# Recognizing a helical surface and its tail on an Mrr-like domain

A surface that mixes leucines with charged side chains and ends in a loop poses several chemical problems at once. A partner must cover the hydrocarbon, accommodate the charges and replace any water it strips from the exposed backbone. Such a site occurs on the target here, the restriction system protein Mrr-like N-terminal domain-containing protein from Poribacteria bacterium.

Target sequence: MNQARLPTKAQLEDKIIEVLLKNRLKNGRDAYMSGPNIGRKIGTYRQPYNTRASDPLSRIHYDILRRLKNEGRVEHSERIGWRLTETEYNGLTLNE

The starting design, a minibinder of 84 residues: MTAREKRIAMLEMKIRYAKRYIAISEEAREAKKADPNAPSDSFVAINGKVVELGDLNADQFKRLLKLLRRIKRRLQRELAEAKA

Folding the sequences together gives this model.
């Protein structure tokens, strides 16, 4: 049983996708979520100061987001934040 | 990319997520058998709505899994047709 220690990158990726999907379903197509807010929602934000040097987990979601962006699964709008691409959203949502 | 290729890619993606939703729904159902109050953050997105797996009882899990499996089978048929 993997109870516990640090989450894997795959587990964090899944959480990021879930957070952005919930944000889209709740707040609509134009809703973004900031990088820091994503970190808080997935549990990697742990310090009063968000710096590169102090906690590797406080930055790991940005590495994952960049990879997801390169894969066409998320997109970034400068100064606004992150959301799922339409392609990823449409794949994640199922209809009868 | 052609329209046919885009449709095949989309169907493949939806099938991957249908399989994932089935797996996490089965896990959540088993967890709830062990502890009826087990907390869960897991959800599925279906028909434009979020279904929170932690909120479901046994009958609702059964209906959800039946629906997800039916959707997966339909998508698999559509994919086979698109590739033909």
């Amino acid at each position: 049983m993997n109870q516990a220690r640090l989450p894997t990158k795959a587990q964090l990726e899944d959480k990021i996708i879930e957070v952005l999907l919930k944000n889209r379903l709740k707040n609509g197509r134009d809703a973004y979520m900031s990088g820091p807010n994503i970190g808080r929602k997935i549990g990697t934000y742990r310090q009063p100061y968000n710096t590169r040097a102090s906690d590797p987990l406080s930055r790991i979601h940005y590495d994952i987001l960049r990879r997801l962006k390169n894969e066409g699964r998320v997109e970034h709008s400068e100064r606004i934040g992150w959301r799922l691409t339409e392609t990823e959203y449409n794949g994640l949502t199922l209809n009868e | 990319m052609t329209a046919r290729e885009k449709r095949i890619a989309m169907l493949e993606m939806k099938i991957r997520y249908a399989k994932r939703y089935i797996a996490i729904s089965e896990e959540a159902r088993e967890a709830k058998k062990a502890d009826p109050n087990a907390p869960s953050d897991s959800f599925v997105a279906i028909n434009g709505k979020v279904v929170e797996l932690g909120d479901l009882n046994a009958d609702q899990f059964k209906r959800l899994l039946k629906l997800l499996r039916r959707i997966k089978r339909r998508l698999q048929r559509e994919l086979a047709e698109a590739k033909a």

All structures and binding effects described here are computed estimates that would need experimental testing.

At the start, the binder's first helix lies against target residues Asn90 to Leu94. Its first strand and the following loop form backbone hydrogen bonds with target Leu94, and its second helix meets the target's tail, which ends at Glu96. Binder Phe43 rests on a helical patch formed by target Glu18, Leu21 and Lys22. Each trial modifies the current lead, the best design up to that point.

## Trial 1: E27R and R74K

The model estimates that E27R and R74K together leave binding essentially unchanged. Binder position 27, in the first helix, has no stable target contact with either charge. In the second helix, Lys74 gives up the arginine's hydrogen bond to the backbone of target Asn95 and only grazes Glu96, suggesting that this bond is dispensable. The starting design remains the current lead.

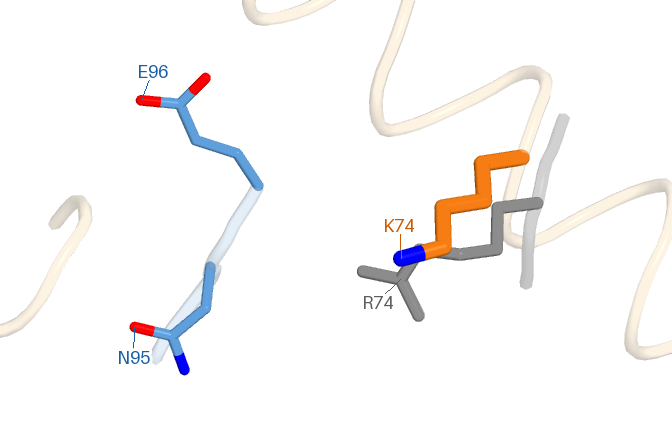
R74K beside target Asn95 and Glu96, with the old side chain in gray, the new one in orange and target residues in blue. These views use one predicted model apiece and draw its polar contacts as dashes; only those that persist from model to model count as bonds in the text.

## Trial 2: R63K

The predicted effect of R63K on binding is negligible. This second-helix position keeps its positive charge, and neither side chain engages the target consistently. The substitution is not kept.

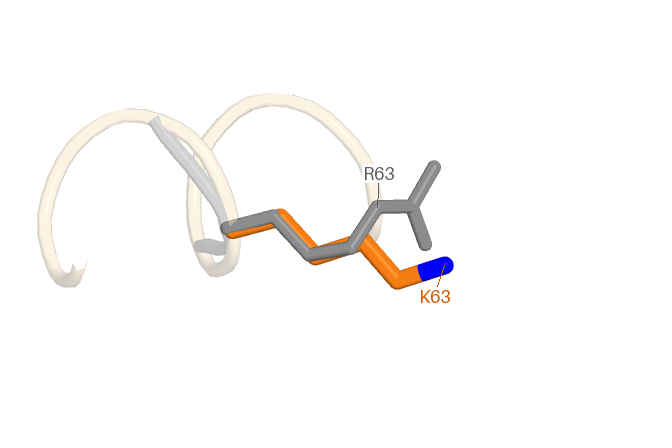
R63K, with the old binder laid onto the new pose and no target residue near enough to draw.

## Trial 3: N47D

In terms of predicted binding, N47D is an improvement, and the variant becomes the current lead. This binder loop residue keeps its hydrogen bonds to the backbone of target Leu94 and Glu96, while exchanging a further bond to Glu96 for one to Asn95. Elsewhere, binder Glu52 gains a salt bridge to target Lys26, and binder Ile46 eases away from target Leu94. The new polar contacts may outweigh the cost of placing a carboxylate near the negative Glu96.

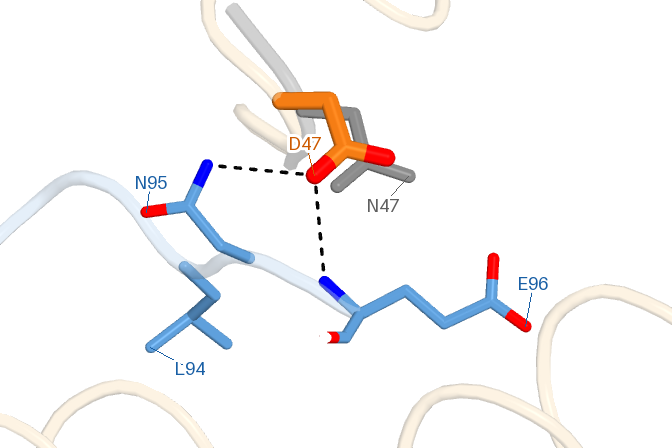
N47D with target Leu94, Asn95 and Glu96.

## Trial 4: R70K

With R70K in place, modelled binding is about the same as for the current lead. Arg70, in the binder's second helix, forms a salt bridge with target Glu96, which the shorter lysine scarcely reaches. The ion pair seems to add little, as is common where water competes for the charges. Arginine stays.

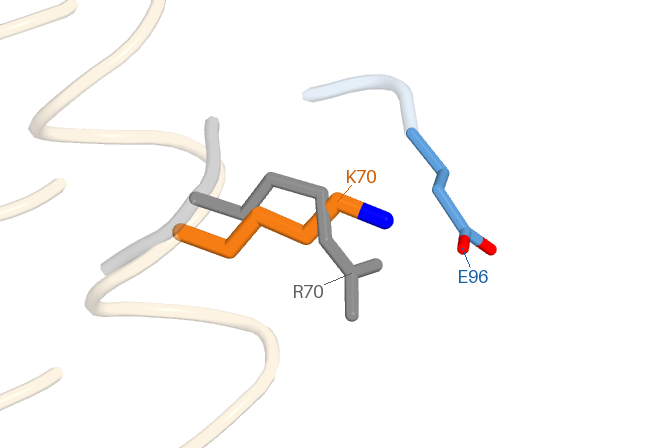
R70K with target Glu96.

## Trial 5: M13G

The computed binding outlook for M13G is negative. Met13, in the binder's first helix, covers target Gly91, whose lack of a side chain allows a close approach. Glycine removes this packing, and binder Met10 and Tyr21 lose contacts with target Asn90 and Leu92. Lost coverage and a more flexible helix could both contribute. Methionine is retained.

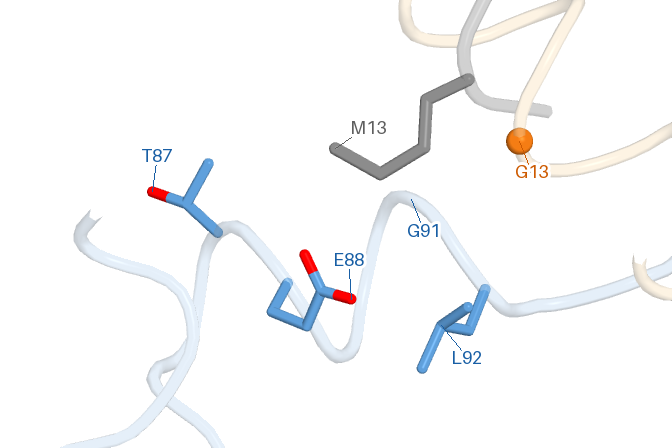
M13G with target Thr87, Glu88, Gly91 and Leu92.

## Trial 6: F43M

Modelling suggests that with F43M the binder retains its affinity. From the first strand, methionine lies against target Glu18, Leu21 and Lys22 as phenylalanine does, although the binder loses salt bridges to target Glu18 and Lys26. A sizeable nonpolar side chain appears sufficient here, even without a ring. The current lead is unchanged.

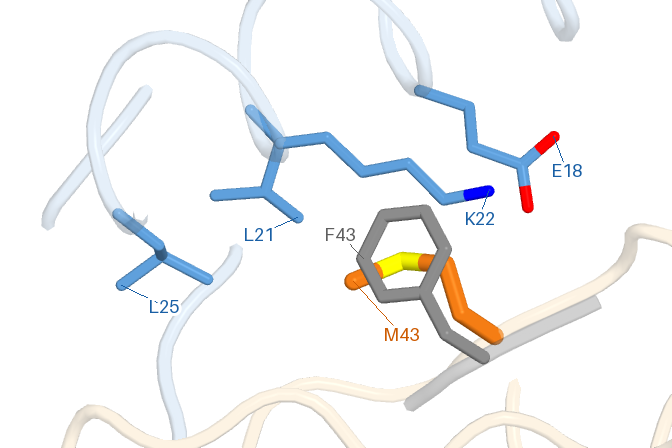
F43M with target Glu18, Leu21, Lys22 and Leu25.

## Trial 7: D47Y

The model estimates that D47Y makes no appreciable difference to binding. The binder loop loses its hydrogen bonds to target Asn95 and Glu96, but tyrosine leans on Leu94, and the backbone pairing shifts to target Thr93. Packing may compensate for the lost polar contacts. Aspartate is carried forward.

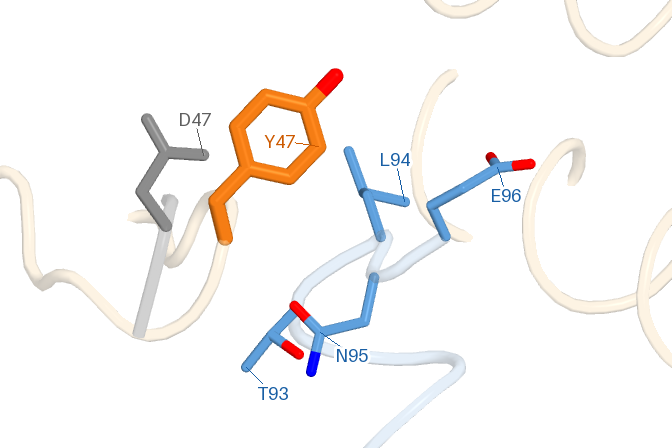
D47Y with target Thr93 through Glu96.

## Trial 8: L75F

The predicted effect of L75F on binding is unfavorable. Leu75, in the binder's second helix, only brushes target Leu94, and phenylalanine makes similarly slight contact with Leu94 and Asn95. However, binder Ala45 loses its backbone hydrogen bond to Leu94, so the larger ring may disturb the pairing of strand and tail. Leucine stays.

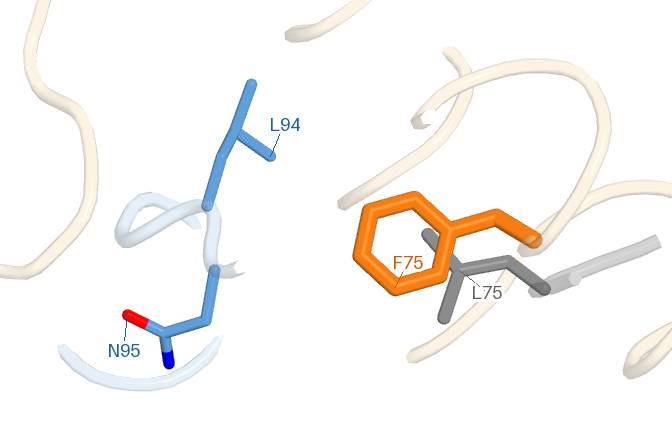
L75F with target Leu94 and Asn95.

## Trial 9: I46R and I71L

In terms of predicted binding, I46R with I71L is a large step backward. In the current lead, binder Ile46 on the first strand grazes target Leu94, while binder Ile71 on the second helix supports target Leu94, Asn95 and Glu96. The variant cannot be placed reliably on the target, so its contacts are unknown. The added charge, the altered branching or both could be responsible, and neither substitution is kept.

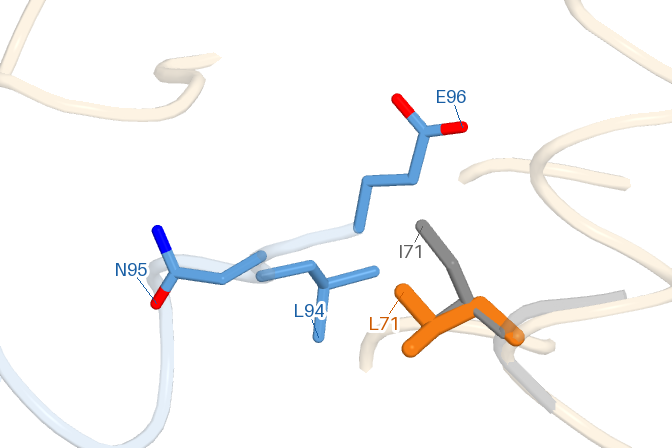
I71L with target Leu94, Asn95 and Glu96, the variant laid onto the earlier design's pose.

## Trial 10: M10V and K14Y

With M10V and K14Y in place, binding is expected to be weaker. In the binder's first helix, Lys14 donates hydrogen bonds to the backbone of target Asn90 and Thr93 while lying along Gly91 and Leu94. Tyrosine rests on Asn90 and Gly91 without those bonds. Binder Val10 also loses the methionine's packing against Asn90. Either loss could matter, and the pair is discarded.

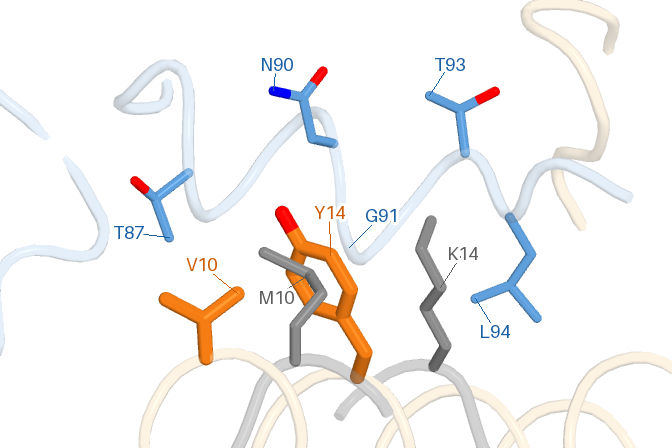
K14Y and M10V with target Thr87, Asn90, Gly91, Thr93 and Leu94.

## Trial 11: F43Q

The computed binding outlook for F43Q is strongly negative. Glutamine still touches target Glu18 but no longer covers Leu21 or Lys22. The salt bridges lost elsewhere are also lost with the tolerated, similarly sized methionine, which points to nonpolar coverage as the important property. Phenylalanine stays.

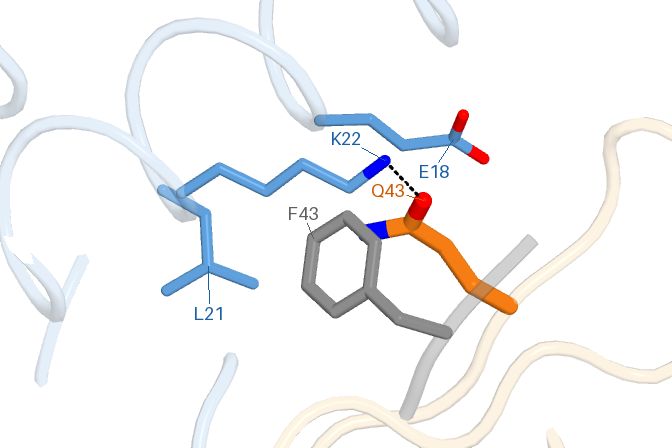
F43Q with target Glu18, Leu21 and Lys22.

## Trial 12: R20N and L75S

Modelling suggests that with R20N and L75S the binder loses much of its affinity. Arg20, in its first helix, forms salt bridges with target Asp14 and Glu18, which neutral asparagine cannot reproduce. Serine at binder position 75 removes hydrocarbon near target Leu94 that may also support the binder's fold. No dependable arrangement of the complex emerges, and the two effects cannot be separated. The current lead stands.

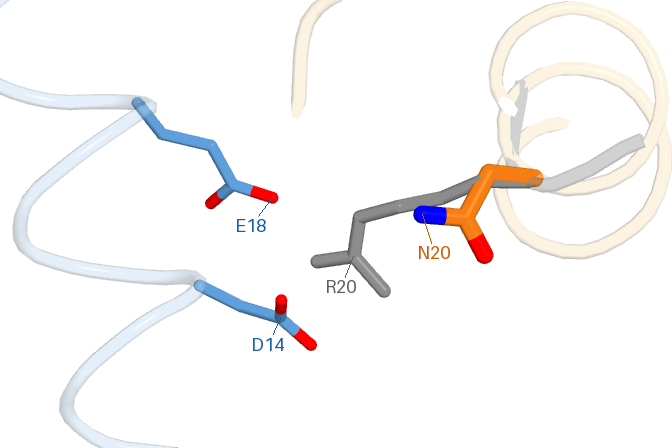
R20N with target Asp14 and Glu18, the variant laid onto the earlier design's pose.

## Trial 13: I71K

The model estimates that I71K diminishes binding. Isoleucine fits against target Leu94, Asn95 and Glu96, whereas lysine makes only glancing contact with Leu94 and forms no salt bridge with Glu96. Binder Ala45 also loses its backbone bond to Leu94. The tail seems to need nonpolar support here, and isoleucine is retained.

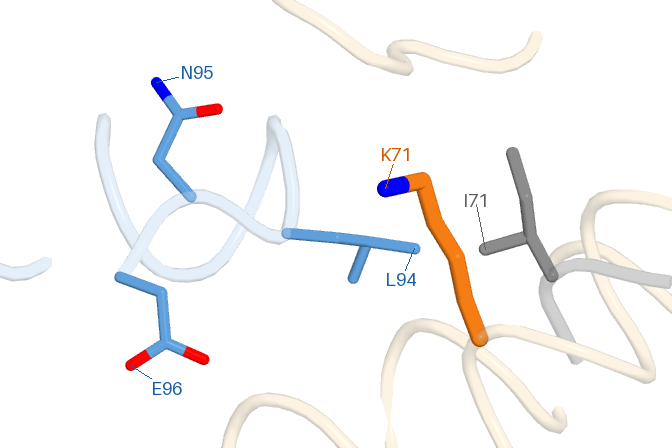
I71K with target Leu94, Asn95 and Glu96.

## Trial 14: D47R

The predicted effect of D47R on binding is strongly unfavorable. Arginine keeps the backbone bond to target Leu94 and replaces the repulsion from Glu96 with a salt bridge. It forfeits the hydrogen bonds to target Asn95 and the Glu96 backbone, but so does the tolerated tyrosine, so the contacts do not explain this result. Aspartate stays.

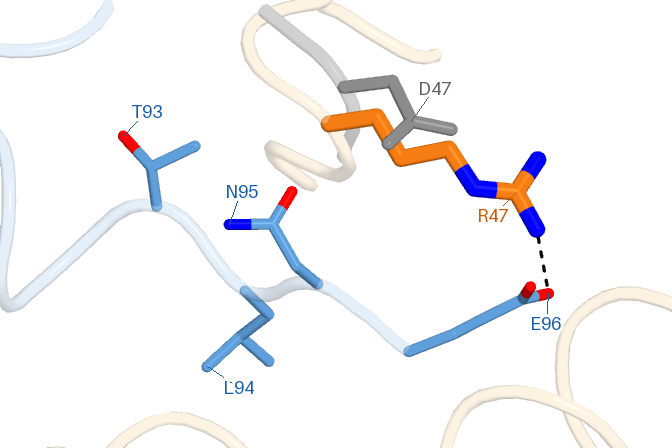
D47R with target Thr93 through Glu96.

## Trial 15: A18K

In terms of predicted binding, A18K falls far behind the current lead. Ala18, in the binder's first helix, sets its methyl group against target Leu94. The lysine variant has no trustworthy modelled position on the target, plausibly because a long, charged side chain cannot fit this close nonpolar contact. Alanine is kept.

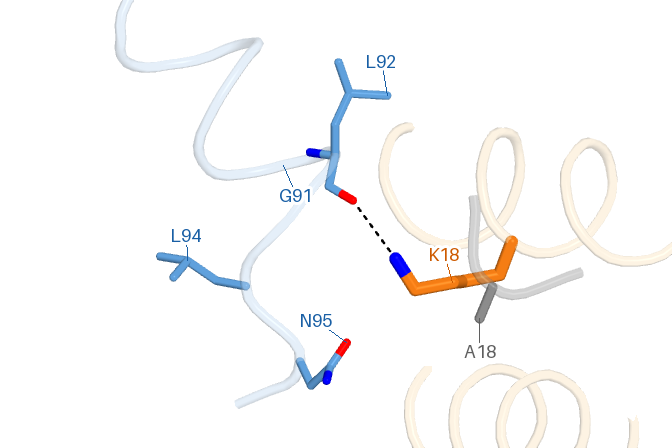
A18K with target Gly91, Leu92, Leu94 and Asn95.

## Trial 16: V50A

With V50A in place, modelled binding is stronger, and the variant becomes the current lead. Val50, on the binder's second strand, contacts target Lys22 and Leu25, while alanine hardly reaches Leu25. In exchange, binder Phe43 meets target Leu25, and binder Ala45 meets target Leu21 and Thr93. The smaller side chain may let the first strand settle closer, offsetting the loss of the salt bridge between binder Glu52 and target Lys26.

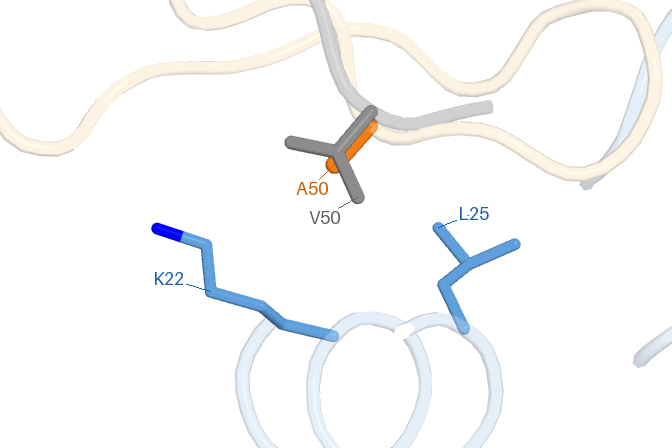
V50A with target Lys22 and Leu25.

## Trial 17: Y17T and S42R

The computed binding outlook for Y17T with S42R is positive, and both are kept. In the binder's first helix, Thr17 trades the tyrosine's hydrogen bond to target Arg73 for one to the Gly91 backbone, and touches Leu94 as well as Leu92. Binder Arg42 forms a salt bridge with target Glu18 from a loop where serine has no lasting contact, while binder Arg20 releases target Asp14. Either substitution, or both, may account for the gain.

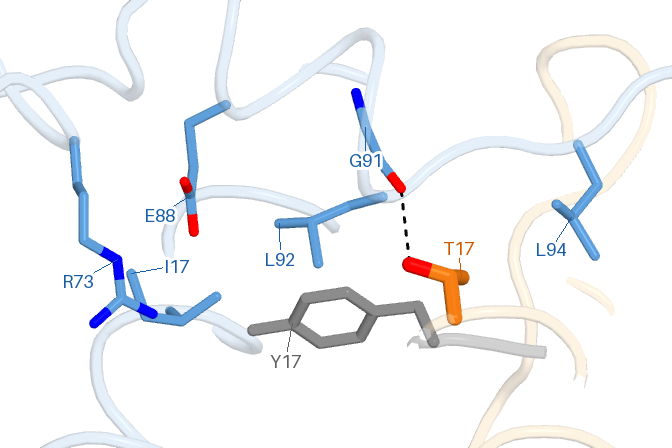
Y17T with target Ile17, Arg73, Glu88, Gly91, Leu92 and Leu94.

## What the target asks of a binder

The best design carries Y17T, S42R, N47D and V50A. It is predicted to bind far better than the starting design, through a confidently modelled interface.

Final sequence: MTAREKRIAMLEMKIRTAKRYIAISEEAREAKKADPNAPSDRFVAIDGKAVELGDLNADQFKRLLKLLRRIKRRLQRELAEAKA

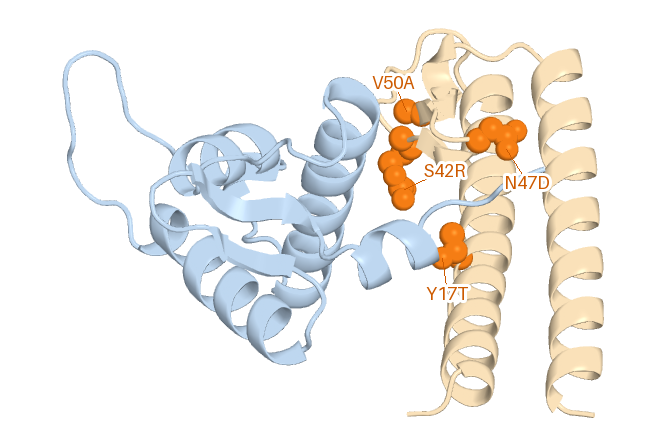
The final complex, with the target in pale blue, the binder in pale orange and side chains that differ from the start as orange spheres.

The predictions favor a binder that encloses target Leu94 and satisfies the backbone around it. Binder positions 45 and 47 supply backbone pairing, with a small Ala18 and a nonpolar Ile71 alongside. On the first helix, the favored design uses Met13 to cover target Gly91, and Lys14 and Thr17 to bond to the target backbone, although neither of these last two positions is tested alone. Aspartate or tyrosine suits binder position 47.

Against the target's helical patch, the predictions favor phenylalanine or methionine at binder position 43 and alanine over valine at 50, with Arg42 as a plausible partner for target Glu18. Lysine serves about as well as arginine at binder positions 63, 70 and 74. The predictions disfavor glycine at binder position 13, lysine at 18 or 71, glutamine at 43, phenylalanine at 75 and arginine at 47, even though that arginine pairs with target Glu96.